# Editing a nanobody against a Campylobacter DUF2513 protein

The target is a DUF2513 domain-containing protein from Campylobacter.

Target sequence: MKNIELFDYYAGIIFSELIDEFPLPKDIKAADIVKNDIHIDEVNKHVAIVYYTCLWLKENGFVNLDNSFSSQKMVSNVTLTAKGLEILKQTPQSIDGKSLGDNLKAAVQTGKDEFIKQAVNKIFSLSLNLIS

Starting nanobody, numbered sequentially along the chain: EVQLVESGGGLVQAGGSLRLSCAASGFTFSSYNMGWYRQAPGKQRVVVASILTDGTTLYPDSVKGRFTISRDNAKNTVYLQMNSLKPEDTAVYYCAKLGGYKNRGDDHWGQGTQVTVSS

Predicted complex (target, then binder):
């Protein structure tokens, strides 16, 4: 799986967990997020992608976090920003009036990469349209 | 033993409809999310519909509006209504018991049923 597809997948998992906790902050350890069905030789790549996905989401205004711990691949006290929450509350007609957040949570419950990536693509597509 | 038996496949002309059925046994059917997958020749098996225990349904954009998944917990049966079929829908269709996010490798599926859409 290409890095951008892993980013989409793991961004979706992170958003789903933060929605459930909002407004409470959550520590994210990359090893706890990583898929349980990957080859052992790929684990370090997946751990790194989760960690840098958290940092990317902070830098681009989707989440806040307090500290990042590069050696443990962990970030502390992650929460959705107002921008992140606003996007996840949007209810586009392409998903029958469900919020993007609810659609993502349902996709995560299926465990299917295709649904999770589809849900995340809708989130980022709408976010790009709102940047200006 | 978990058993999933698909039926209702066949040959159909483009624009036509088929309804697939999946008889489930060996587990508490109402407690598990269910799905339909397909595998075209030389391609990976991909999901085309899922239904959660609360009745929530999900579809990839390629089939949304044409395919409808449903379940009957009293009959331990999952259905896939396929309308406006296209040659691209030609595949073996599998019913699946889903393991979910934390148990992704725990999916179980049946033997499959062939759907062939001719132009």
């Amino acid at each position: 799986m290409k890095n951008i597809e892993l980013f989409d997948y793991y961004a979706g998992i992170i958003f789903s967990e933060l929605i459930d906790e909002f407004p409470l902050p959550k520590d994210i350890k990359a090893a706890d997020i990583v898929k349980n069905d990957i080859h052992i030789d790929e684990v370090n790549k997946h751990v790194a992608i989760v960690y840098y996905t958290c940092l990317w989401l902070k830098e681009n205004g989707f989440v806040n976090l307090d500290n990042s711990f590069s050696s443990q691949k962990m970030v502390s006290n992650v929460t959705l920003t107002a921008k992140g929450l606003e996007i996840l509350k949007q209810t586009p007609q392409s998903i029958d009036g469900k919020s993007l957040g609810d659609n993502l949570k349902a996709a995560v419950q299926t465990g299917k990469d295709e649904f999770i990536k589809q849900a995340v693509n809708k989130i980022f597509s709408l976010s790009l349209n709102l940047i200006s | 033993e978990v058993q999933l038996v698909e039926s209702g496949g066949g040959l159909v002309q483009a624009g036509g409809s088929l309804r697939l059925s999946c008889a489930a046994s060996g587990f508490t059917f109402s407690s598990y999310n269910m799905g339909w997958y397909r595998q075209a020749p030389g391609k990976q098996r991909v999901v085309v519909a899922s239904i959660l225990t609360d009745g929530t349904t999900l579809y990839p954009d390629s089939v949304k509006g044409r395919f409808t998944i449903s379940r009957d917990n009293a009959k331990n049966t999952v259905y896939l209504q396929m309308n406006s079929l296209k040659p691209e829908d030609t595949a073996v269709y599998y019913c699946a018991k889903l393991g979910g996010y934390k148990n992704r490798g725990d999916d179980h599926w049946g033997q499959g049923t062939q759907v062939t859409v001719s132009s």

All structures and changes in binding described here are predictions, not measurements.

## G100→A

G100→A, in CDR3, leaves predicted binding about the same. The glycine only grazes target Q109, T110 and G111, and the alanine makes no lasting contact, so the added methyl appears to have little to do. The starting nanobody remains the working design.

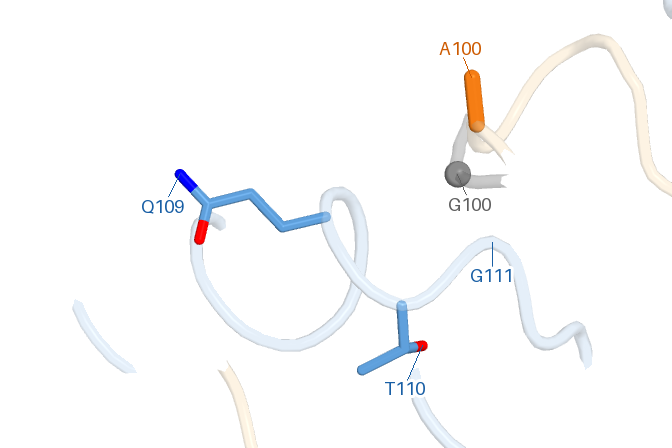
G100→A beside target Q109, T110 and G111, with the old side chain gray, the new one orange and the target's residues blue. Dashes in these pictures mark polar contacts in a single prediction; a bond that most other predictions lack is treated as absent in the text.

## L52→I

L52→I, in CDR2, is predicted to bind better and is carried forward. Both isomers rest against target A106 and Q109, so their own contacts do not explain the gain. Nearby, binder T56 now meets target K98 and A106, which may mean that the β-branched isoleucine seats the loop differently.

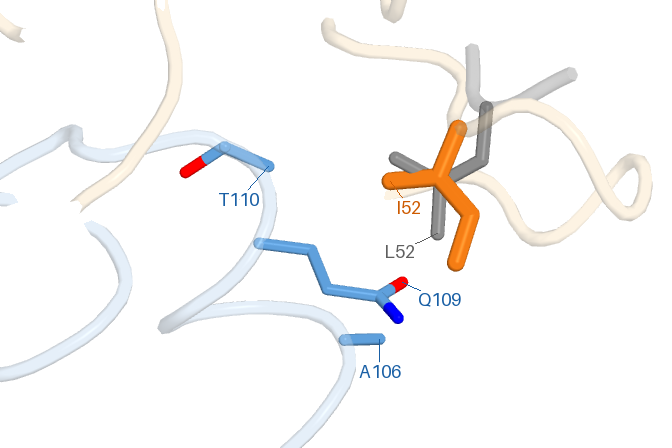
L52→I with target A106, Q109 and T110.

## L58→W + Y101→R

With L58→W in CDR2 and Y101→R in CDR3, the nanobody is far less likely to bind, by the model, and neither edit is kept. In the working design, L58 lies against target A106, A107 and F115, while binder Y101 covers target I13 and V108 and hydrogen-bonds to the target backbone at I33. The variant cannot be placed reliably, so there are no new contacts to read. Tryptophan may be too bulky for the leucine's site, but the pair cannot establish that.

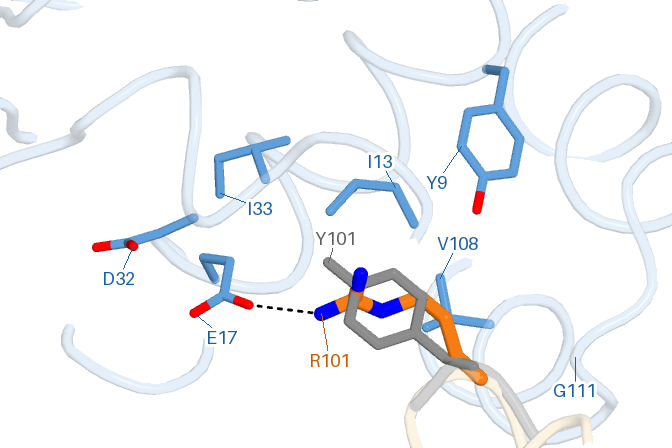
Y101→R among target residues including I13, E17, I33 and V108.

## N33→D + R104→P

N33→D in CDR1 plus R104→P in CDR3 is expected to enhance affinity, and this variant becomes the working design. Binder N33 hydrogen-bonds to the backbone of target Q109, whereas the aspartate bonds to that glutamine's side chain and nestles against it.

Proline gives up the arginine's hydrogen bond to target Y9 and salt bridge to target D37, but still touches target K35 and D37. It also removes a positive charge from beside that lysine and may stiffen the loop. Consistent with this, binder K102 gains bonds to the target backbone at D32, V34 and N36.

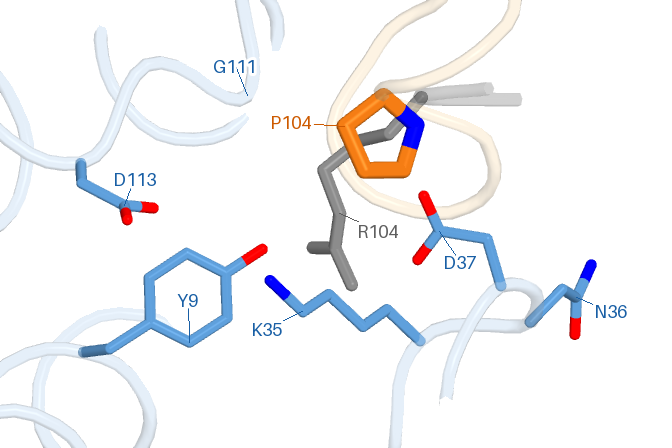
R104→P near target Y9, K35, N36 and D37.

## L98→D

L98→D, in CDR3, is predicted to bind worse and is dropped. The aspartate trades the leucine's packing against target T110 for a salt bridge to target K112, and binder Y101 loses its bond to target I33. The ion pair probably does not repay the lost packing and the cost of stripping water from a carboxylate.

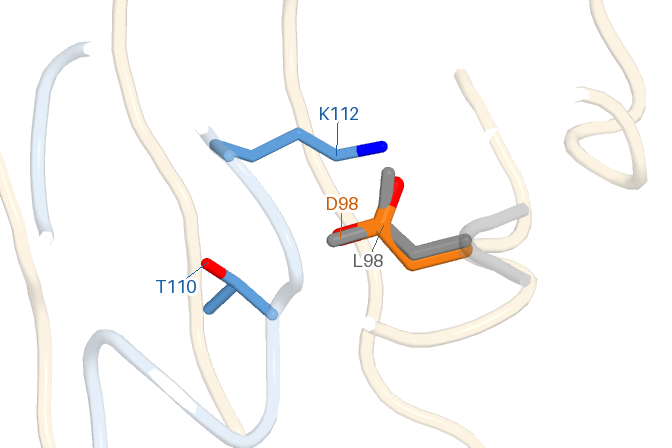
L98→D with target T110 and K112.

## D33→N

Reversing the CDR1 edit with D33→N makes no appreciable difference to expected affinity, so the working design keeps D33. The asparagine returns to the backbone of target Q109, giving up the hold on its side chain. Since R104→P is all that remains of the earlier pair, the proline is the likelier source of that gain.

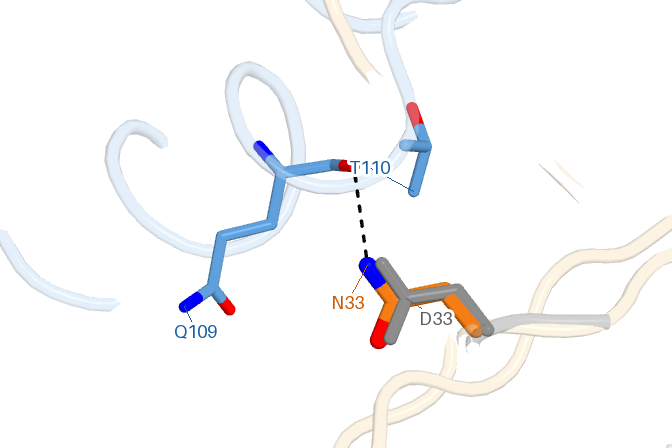
D33→N with target Q109 and T110.

## Y101→F

Y101→F, in CDR3, is expected to reduce affinity, and the tyrosine stays. The phenyl ring still lies against target I13 and V108, but without a hydroxyl it cannot bond to the backbone of target I33. Binder N103 also loses its bond to target N36. Position 101 seems to benefit from a polar anchor as well as a nonpolar surface.

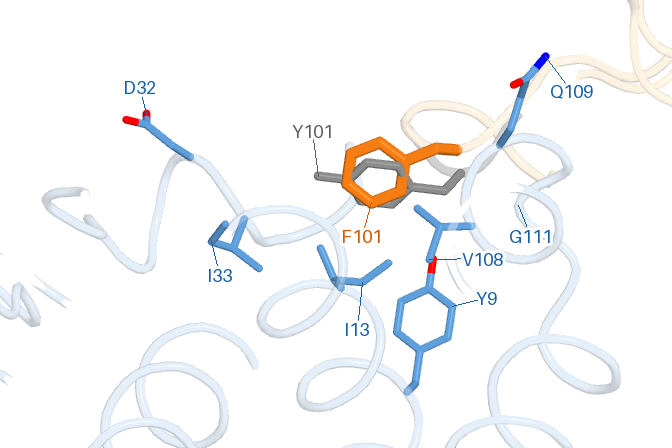
Y101→F near target I13, I33 and V108.

## I52→L + K102→I

I52→L in CDR2 with K102→I in CDR3 is predicted to bind far worse and is discarded. In the working design, I52 touches target A106 and Q109, and binder K102 ties CDR3 to the target backbone at D32, V34 and N36. The model finds no convincing arrangement for the variant. Leucine undoes an earlier gain, and isoleucine has no amino group to offer backbone carbonyls, so both edits may contribute.

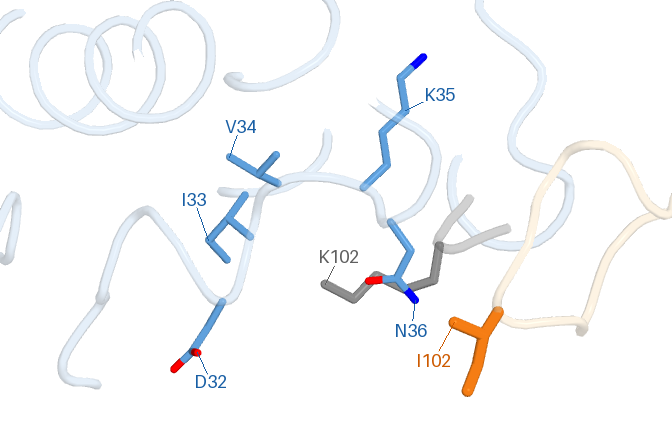
K102→I, laid onto the earlier design's pose, beside target D32 through N36.

## T56→Y

T56→Y, in CDR2, makes the nanobody more likely to bind, by the model, and joins the working design. Threonine reaches only target K98 and A106. Tyrosine keeps those contacts, extends along the target helix to D102 and N103, and hydrogen-bonds to the latter's side chain and backbone. A broad ring with a polar tip appears well suited to this partly polar surface.

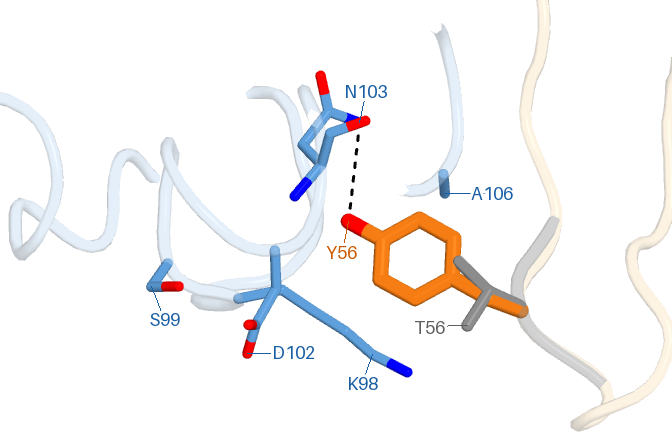
T56→Y with target K98, D102, N103 and A106.

## L98→I + Y101→R

The CDR3 pair L98→I + Y101→R is predicted to bind better, and both edits are adopted. Isoleucine keeps the contact with target T110 and adds target K112. Arginine still touches target I13 but leaves target I33 and V108, instead meeting the target through packing at G111, a salt bridge at E17 and a main-chain hydrogen bond at Q109. Binder K102 loses its bonds to the target backbone, so the loop seems to exchange one anchorage for another.

Neither edit is tested alone, so the credit cannot be divided. Arginine is evidently acceptable here, which casts suspicion on L58→W in the earlier pairing, although the surrounding sequence has since changed.

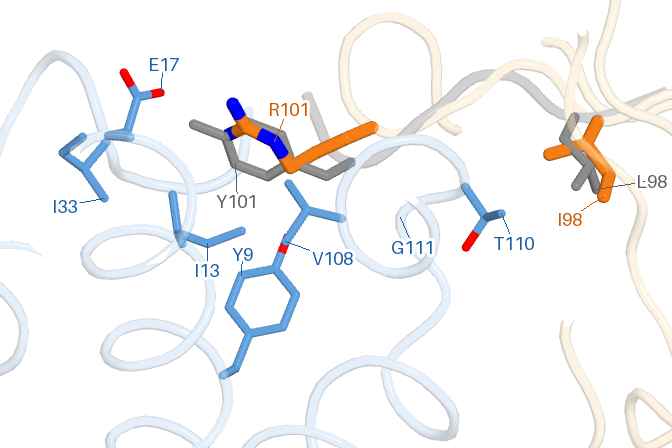
L98→I + Y101→R near target I13, E17, T110 and G111.

## S50→H

S50→H, in CDR2, lowers predicted affinity and is not retained. Histidine keeps the serine's contact with target F115 and adds target T110. However, binder I98 loses its packing against target T110, as do binder D33 against target Q109 and binder Y56 against target D102. The ring probably crowds its neighbors.

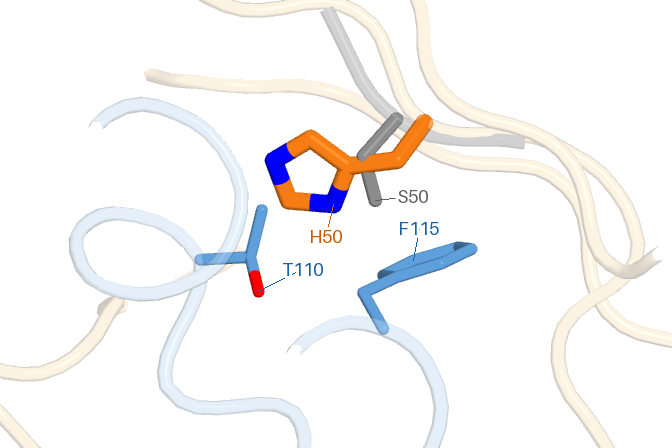
S50→H with target T110 and F115.

## D33→N + Y56→T

D33→N + Y56→T, restoring starting residues in CDR1 and CDR2, is expected to reduce affinity greatly, so the working design stands. Asparagine still hydrogen-bonds to target Q109, but threonine falls short of target D102 and N103. Binder K64 and R101 also lose bonds to the target backbone. The earlier single edits point to the missing tyrosine as the main cost, though position 33 may matter more in this background.

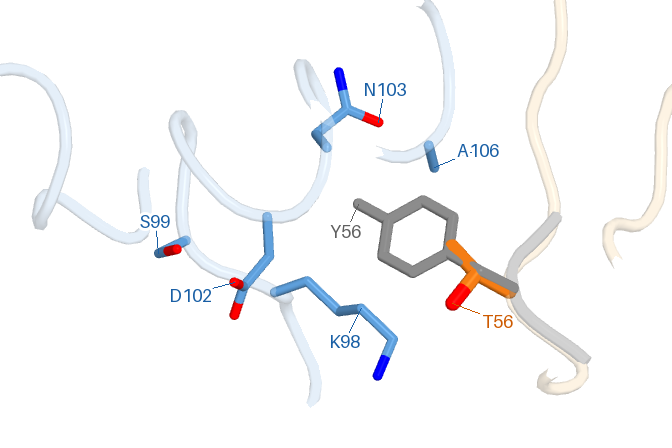
Y56→T with target K98, D102, N103 and A106.

## Y56→V

By the model, Y56→V is less likely to bind, and it is set aside. Like the similarly shaped threonine, valine at this CDR2 position touches only target K98 and A106. Making a short side chain nonpolar apparently cannot replace the tyrosine's reach or its hydrogen bonding to target N103.

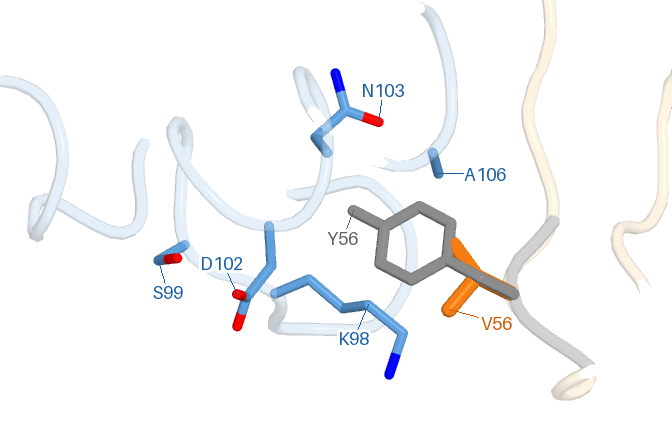
Y56→V with target K98, D102, N103 and A106.

## D33→Y + Y59→I

Predicted binding is far worse with D33→Y in CDR1 and Y59→I in CDR2, and both are rejected. The new tyrosine lies against target Q109 and T110 without the aspartate's hydrogen bond, and binder I52 comes away from target A106 and Q109. Binder residue 59 still bonds to target Q118 through its own backbone. The bulky ring may wedge CDR2 off the helix, but an effect of Y59→I on the nanobody's fold cannot be excluded.

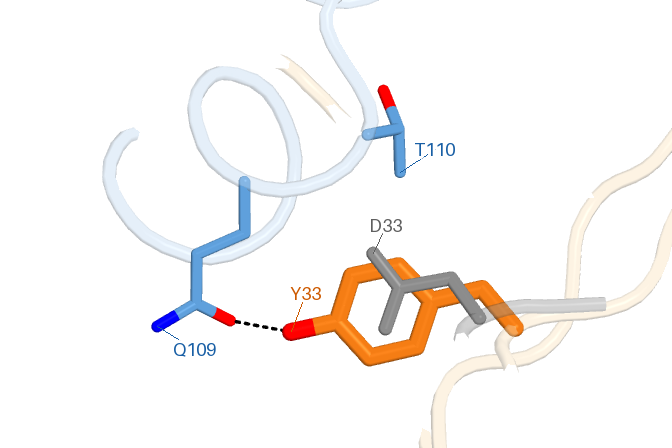
D33→Y with target Q109 and T110.

## D33→N + I52→L

D33→N + I52→L, in CDR1 and CDR2, is predicted to bind worse, leaving the working design unchanged. Asparagine now only brushes target Q109, and binder R101 loses its main-chain bond to that residue. Leucine meets target A106 and Q109 just as isoleucine does. The result fits the earlier preference for isoleucine but does not separate the edits.

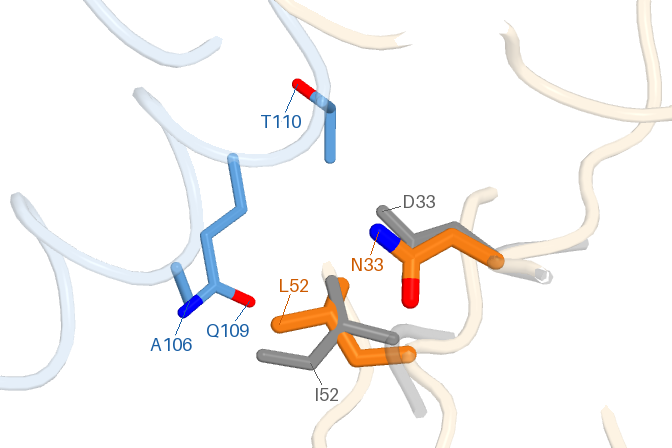
D33→N + I52→L with target A106, Q109 and T110.

## Y56→L

Y56→L, in CDR2, is expected to reduce affinity and is not kept. Although larger than valine, leucine likewise reaches only target K98 and A106, and its side chain cannot hydrogen-bond to target N103. Binder K64 also loses its bond to target S94. Hydrophobic bulk alone seems a poor substitute for tyrosine.

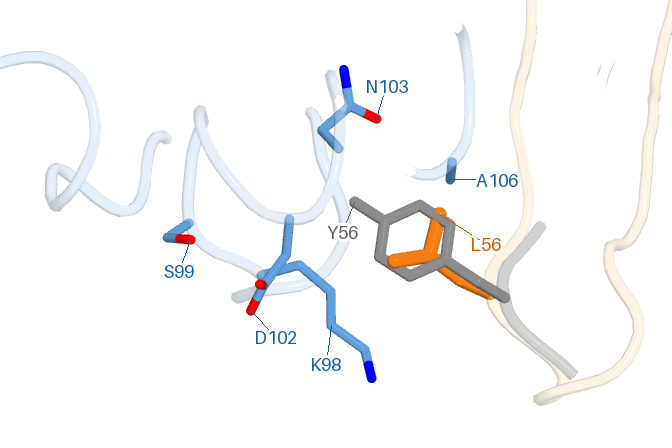
Y56→L with target K98, D102, N103 and A106.

## N33→D + L52→I + T56→Y + L98→I + Y101→R + R104→P

The best design carries these edits and is predicted to bind far better than the starting nanobody, with moderate confidence in its modelled interface.

Final sequence: EVQLVESGGGLVQAGGSLRLSCAASGFTFSSYDMGWYRQAPGKQRVVVASIITDGYTLYPDSVKGRFTISRDNAKNTVYLQMNSLKPEDTAVYYCAKIGGRKNPGDDHWGQGTQVTVSS

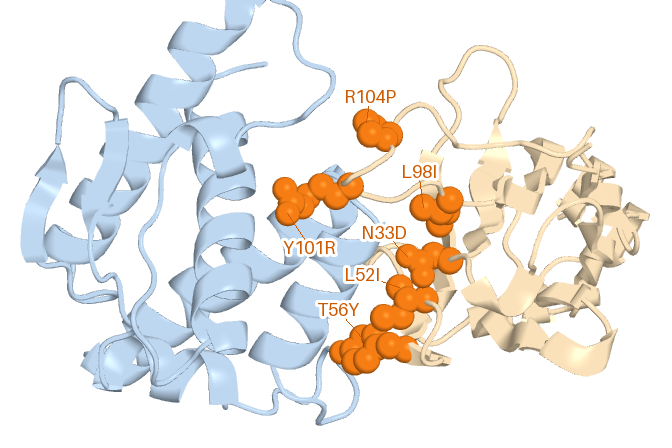
The final complex, with the target pale blue, the binder pale orange and side chains that differ from the start as orange spheres.

## What this target wants from a binder

The predictions favor a CDR2 fitted closely to the target helix running from D102 to T110. The clearest preferences in the binder are tyrosine at 56, for its reach and hydrogen bonding, and isoleucine over leucine at 52. Binder V47, S50, L58 and P60 surround target F115, and a small polar residue at binder position 33 suits target Q109.

In CDR3, they favor an aliphatic side chain at 98, probably proline at 104, and a residue at 101 that both covers target I13 and makes a polar contact, as arginine does with target E17. Binder Y37 and D107 hold target K112, though neither is varied.

The model disfavors threonine or aliphatic residues at binder position 56, aspartate at 98, phenylalanine at 101 and histidine at 50. Large rings at 33 or 58 and isoleucine at 59 or 102 are also suspect, but appear only in paired edits. Avoid adding a contact at the expense of the packing around it.